The target is a bacterial KTSC domain-containing protein.

Target sequence: MNNYGVEMIPVRSSNVQEIGYDEENQELYVRFIKNNSLYRYNGVPIAEFYGLQNASSVGGYLNENIKKGPYAYQQLE

Starting minibinder sequence: MLAHIRIEVNGETKDITISVYRDVVEIFTLNGFRVILTNFKKNGVIKIEFENSRGDELGLAFDTRKDSVVSVDWDGKRITIWVVISDDDDNN

In silico complex, binder last:
Amino acid sequence: MNNYGVEMIPVRSSNVQEIGYDEENQELYVRFIKNNSLYRYNGVPIAEFYGLQNASSVGGYLNENIKKGPYAYQQLE
Amino acid sequence: MLAHIRIEVNGETKDITISVYRDVVEIFTLNGFRVILTNFKKNGVIKIEFENSRGDELGLAFDTRKDSVVSVDWDGKRITIWVVISDDDDNN
């Protein structure tokens, strides 16, 4: 559970520690390993969260679909 | 097709014009924020990212198929972004 009430799921990645999704608000949460930073991406369909969970490379999926997608974000931590 | 972009932070402005058909990266400072403007041509998305003096980040995303105006308050400053897509004369 992060400080915003969203359950975080650990992932196997060199860059990403854990991910979470708030379905009510369509918000994707990503915690990065490097600085233990937490980012929130807005307007993210749940299909992207499922795609991220099932990706052969979580970091690759994040870079190509989320970071290059139409999603605003904010660093929360 | 061109994207005409104005970024305003608490009254200080930066104007940038880019081709939506080219990958672009522009980096500059605007009223205390580091700003990175990126056009992802394949995705049809302009991303405009802000970093404050503490290293906190904010990212805004724009669909290059339409005009957009966004205003947000972040880190004690008002950020306003206008993206106007020029329909270059393409009569051919």

Every structure here is computed, and every verdict on binding comes from a prediction of the interface rather than from a measurement.

Problem: What does Leu58Met, in the binder's sixth strand, do to the starting design?

Solution: It ranks better and becomes the working design. Leu58 rests against the target's Gln74, whereas Met58 only brushes Tyr73 and Gln74. Added contact therefore does not explain the gain, though a flexible, unbranched side chain may fit more easily beside the target's strand.

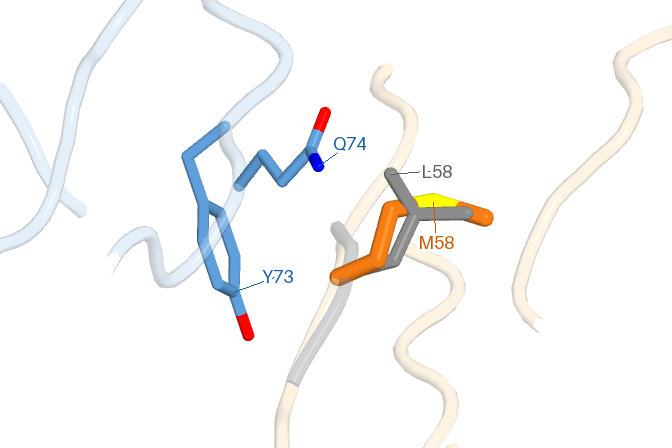
Leu58Met near the target's Tyr73 and Gln74, with the old side chain in gray, the new one in orange and target residues in blue. The close-ups each come from a single predicted structure, whose polar contacts are dashed; the discussion ignores those that don't recur across predictions.

Problem: How does Met58Phe fare at the same position?

Solution: The modelled interaction gets much weaker, and Met58 stays. Phe58 leans on the target's Gln74 more fully than methionine does, much as leucine did. Both rank below methionine, which suggests that flexibility matters more here than hydrophobic bulk.

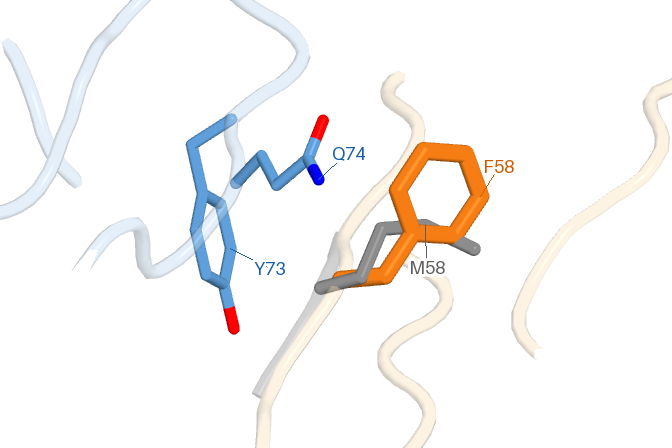
Met58Phe beside the target's Tyr73 and Gln74.

Problem: What follows from Glu57Asp, one residue earlier in the strand?

Solution: It is predicted to impair binding severely and is dropped. Like Glu57, Asp57 hydrogen-bonds to the target's Tyr39 and pairs backbone to backbone with Gln75. It also lies against Tyr39, but a further hydrogen bond from its backbone to Gln75 disappears. Perhaps the shorter acid reaches Tyr39 only at some cost to the strand's alignment.

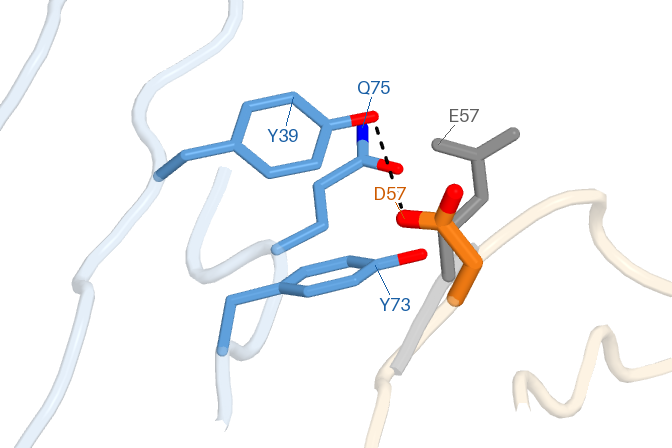
Glu57Asp with the target's Tyr39, Tyr73 and Gln75.

Problem: And if the edit there is Glu57His?

Solution: This design ranks far worse, so Glu57 remains. No reliable bound arrangement emerges, leaving nothing to compare with glutamate's bonds to the target's Tyr39 and Gln75. Together with the aspartate result, this suggests that the site needs both glutamate's reach and its carboxylate.

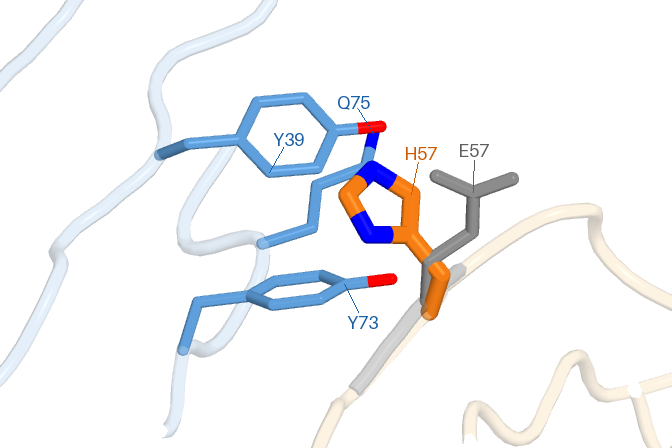
Glu57His laid onto the earlier design's pose, with the target's Tyr39, Tyr73 and Gln75.

Problem: What is the effect of Leu60Trp, further along the sixth strand?

Solution: It is predicted to be highly damaging and is not kept. Leu60 only grazes the target's Ala72, and with tryptophan the binder cannot be placed with confidence. The large ring may crowd its surroundings or distort the strand that meets the target.

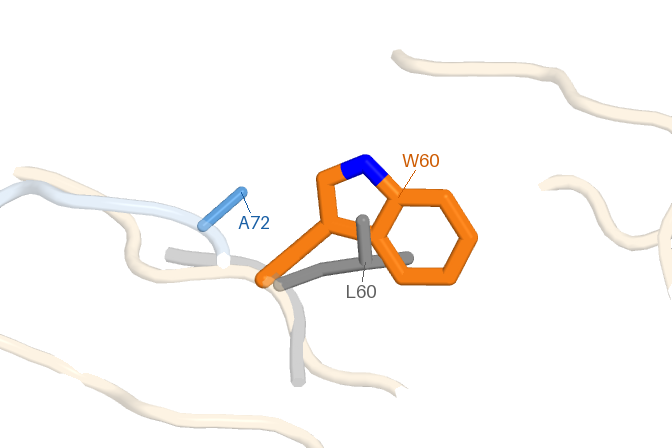
Leu60Trp near the target's Ala72.

Problem: How does the binder respond to Asn43Asp, in the loop between its fourth and fifth strands?

Solution: Predicted binding diminishes sharply, and Asn43 is retained. Asparagine sits against the target's Lys68, while aspartate hardly meets it, despite their opposite charges. The binder also shifts: Phe40 leaves Lys68, Val45 moves from Gly69 and Pro70 to Lys68, and Met58 and Leu60 settle against Ala72. These new contacts apparently do not make up for the lost ones.

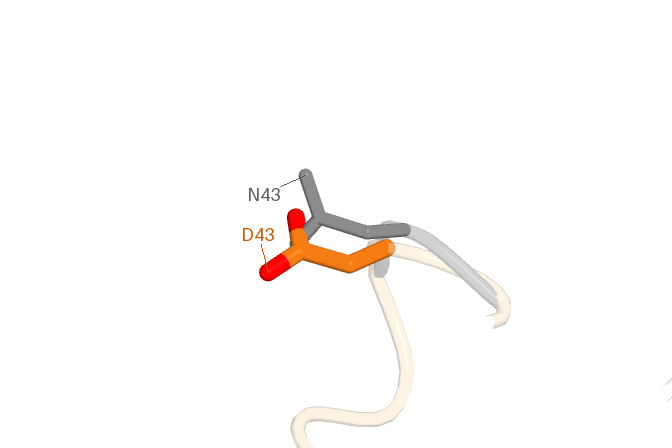
Asn43Asp, with the old binder laid onto the new pose and no target residue close enough to be drawn.

Problem: What happens when Gly59Gln adds a side chain to the sixth strand?

Solution: The design ranks much worse and is set aside. Gly59 pairs its backbone with that of the target's Tyr73, whereas the glutamine variant has no trustworthy pose. A plausible reading is that the strands approach too closely here to leave room for a long side chain.

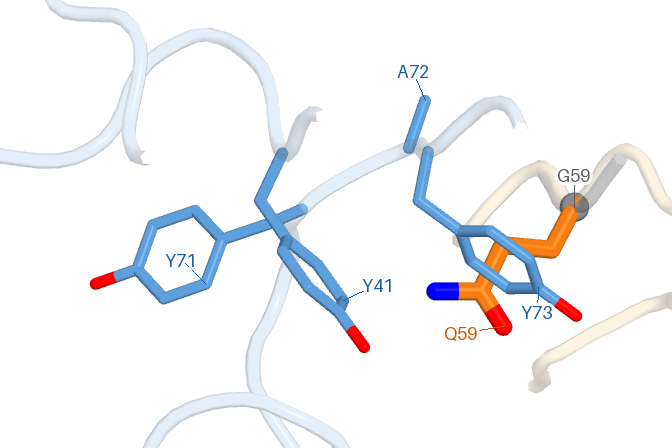
Gly59Gln laid onto the earlier design's pose, with the target's Tyr41, Tyr71, Ala72 and Tyr73.

Problem: Where does Phe40Asp, in the fourth strand, leave the design?

Solution: The modelled interaction gets weaker, so Phe40 stays. Its ring lies against the target's Lys68, but Asp40 finds no lasting partner. As the binder shifts, Val45 leaves Gly69 and Pro70, and Lys47 loses its hydrogen bond to the Lys67 backbone. Val45 and Ala61 now meet Lys68, and Leu60 meets Ala72. A nonpolar surface for the lysine's carbon chain seems more useful here than an opposite charge.

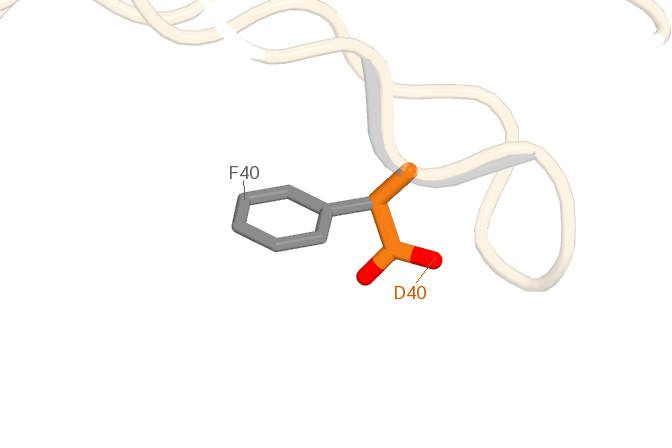
Phe40Asp, with the old binder laid onto the new pose and no target residue near enough to show.

Problem: What comes of Glu49Asp, in the fifth strand?

Solution: It is predicted to boost binding and joins Met58 in the working design. Both acids hydrogen-bond to the target's Tyr73 and nestle against it, so the contacts alone do not explain the difference. The shorter side chain may give up less freedom of movement to make the same interaction.

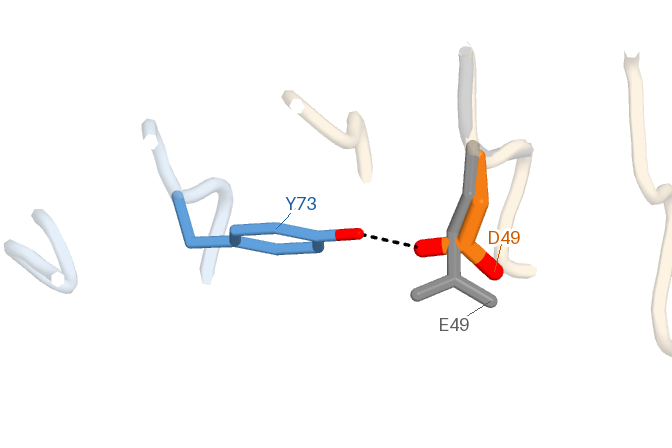
Glu49Asp beside the target's Tyr73.

Problem: With Asp49 in place, how does Asn43Asp fare?

Solution: It again ranks far worse and is discarded. In the working design Asn43 lightly touches the target's Glu64 and Lys68, and with aspartate no dependable complex is predicted. Repulsion from Glu64 could contribute, or the binder's loop may rely on asparagine for its shape.

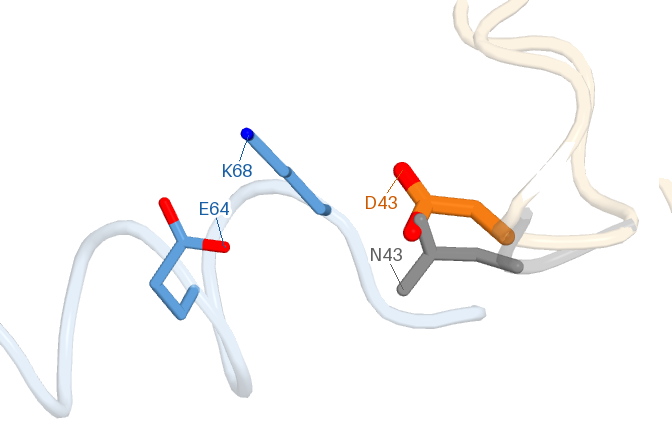
Asn43Asp laid onto the earlier design's pose, with the target's Glu64 and Lys68.

Problem: Does Val45Ile, in the fifth strand, change the picture?

Solution: It is predicted to be tolerated, ranking about the same, and the working design keeps Val45. Either residue covers the target's Gly69 and Pro70. Both are branched, nonpolar and well suited to a strand, and isoleucine's extra carbon finds no new partner.

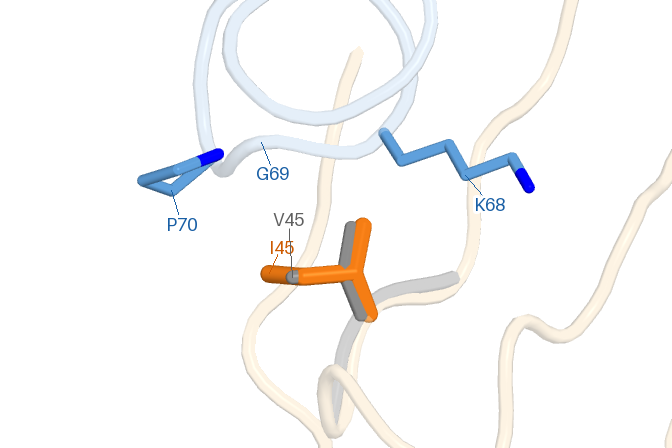
Val45Ile with the target's Lys68, Gly69 and Pro70.

Problem: What about Asn43Ser, back in the loop?

Solution: It is predicted to impair binding greatly, and Asn43 stays. Ser43 forms a hydrogen bond to the backbone of the target's Lys68, in place of asparagine's faint contacts with Glu64 and Lys68, so the contacts do not account for the drop. Since neutral serine fares badly as well as aspartate, charge cannot be the whole story, and a role for asparagine in shaping the loop is plausible.

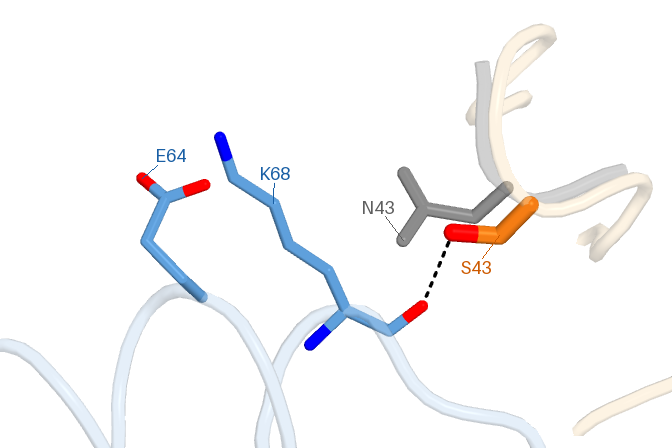
Asn43Ser near the target's Glu64 and Lys68.

Problem: How does Asp56Ile, in the sixth strand, affect the design?

Solution: The modelled interaction gets stronger, and Ile56 is carried forward with Asp49 and Met58. Asp56 scarcely reaches the target's Gln75, while isoleucine fits against it. The gain may come from this added packing and from isoleucine's preference for strands, which could steady the neighboring Glu57.

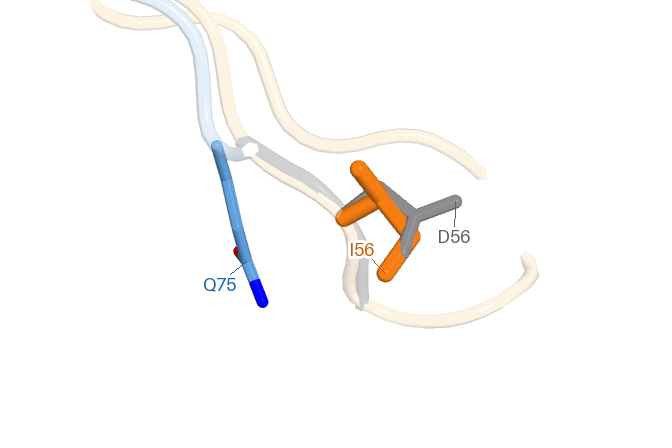
Asp56Ile beside the target's Gln75.

Problem: What does Asp49His do in the fifth strand?

Solution: This design ranks far worse, so Asp49 is kept. His49 still hydrogen-bonds to the target's Tyr73 but no longer lies snugly against it. Elsewhere, Lys47 gains a hydrogen bond to the Gly69 backbone and Glu57 comes to rest on Tyr39, without offsetting the loss. The missing negative charge or the poorer fit of a ring may be responsible.

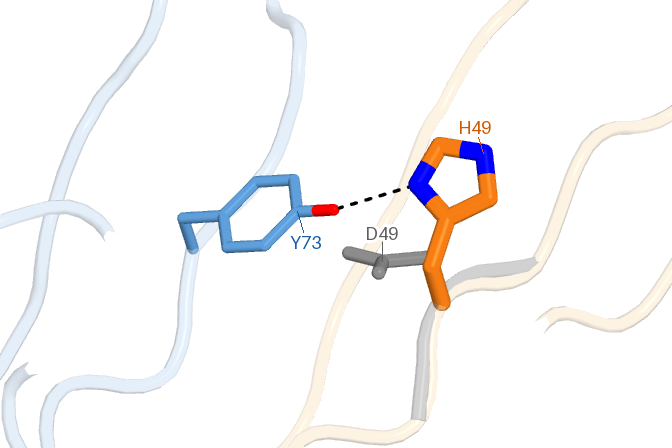
Asp49His next to the target's Tyr73.

Problem: What is the result of Lys47Gln, in the same strand?

Solution: It is predicted to diminish binding substantially and is left out. Lys47 hydrogen-bonds to the backbone of the target's Lys67 and Tyr71, whereas Gln47 merely skims Lys67, Lys68 and Tyr73. Lysine's long, positively charged side chain probably suits the backbone carbonyls where the target's helix gives way to a loop, and glutamine is shorter and neutral.

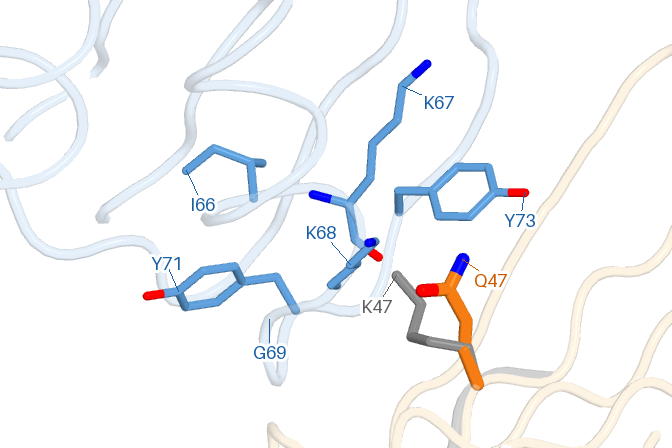
Lys47Gln among the target's Ile66, Lys67, Lys68, Gly69, Tyr71 and Tyr73.

Problem: How does Asp49Asn, which keeps the size but removes the charge, compare?

Solution: It ranks worse, and Asp49 remains. Asn49 preserves the hydrogen bond to the target's Tyr73 but loses the close packing, while Lys47 gains contact with Tyr73 and a bond to the Gly69 backbone. Both acids tried here fit against Tyr73, and neither asparagine nor histidine does, which points to a preference for a carboxylate.

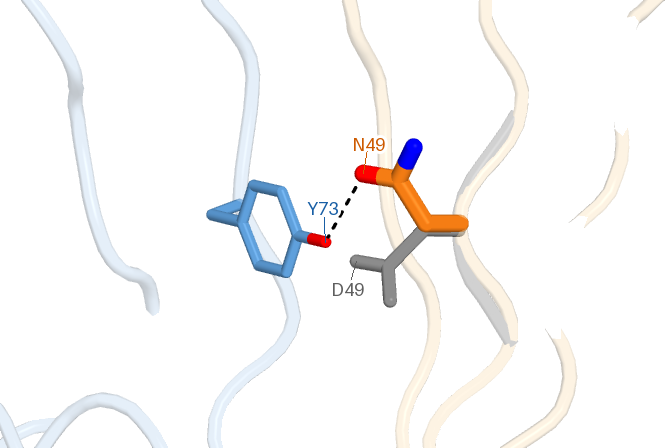
Asp49Asn beside the target's Tyr73.

Problem: What does Leu60Phe bring to the sixth strand?

Solution: The modelled interaction gets weaker, though less drastically than with tryptophan, and Leu60 stays. Phe60 has the same glancing contact with the target's Ala72, and Lys47 gains contact with Tyr73, so no lost interaction explains the result. The two aromatic edits suggest that added bulk is poorly accommodated here.

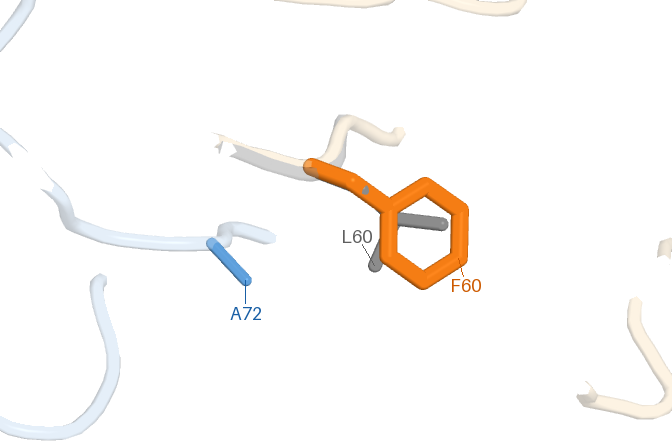
Leu60Phe near the target's Ala72.

The best design overall carries Glu49Asp, Asp56Ile and Leu58Met. It ranks far better than the starting design, and its interface is predicted with confidence.

Final sequence: MLAHIRIEVNGETKDITISVYRDVVEIFTLNGFRVILTNFKKNGVIKIDFENSRGIEMGLAFDTRKDSVVSVDWDGKRITIWVVISDDDDNN

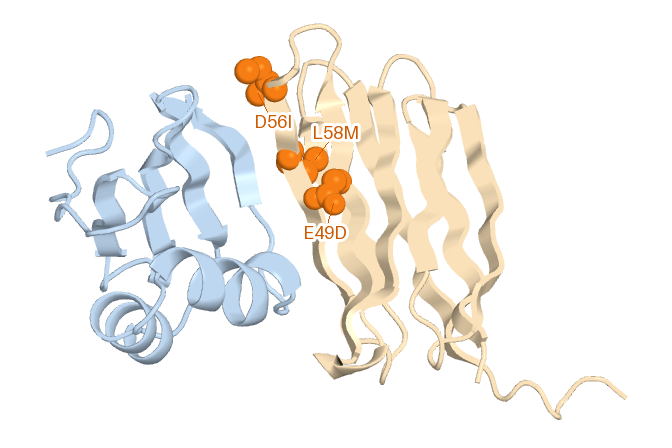
The whole final complex, with the target in pale blue, the binder in pale orange and the side chains that differ from the start as orange spheres.

Against this target, the predictions favor a binder strand that pairs backbone to backbone with the target's Tyr73 and Gln75, through Gly59 and Glu57. Glycine appears to leave the necessary room, and glutamate has the length and chemistry to bond with the target's Tyr39. Along that strand, the binder does best with nonpolar Ile56 against Gln75, flexible Met58 against Gln74 and leucine at position 60. Its small Ala61, which was never varied, lies against Pro70 and Tyr71.

Beside this strand, the predictions favor a short acid at binder position 49 for the target's Tyr73, and lysine at 47 for the backbone of Lys67 and Tyr71. Valine or isoleucine at 45 covers Gly69 and Pro70, while the ring of Phe40 and the amide side chain of Asn43 meet Lys68.

The modelled results argue against aromatic rings at binder positions 58 and 60, a long side chain at 59, and replacing Glu57, Lys47 or Asn43 even with a similar residue. They also disfavor giving up the acid at 49, or placing one at 40 or 43 simply because the target's Lys68 is near.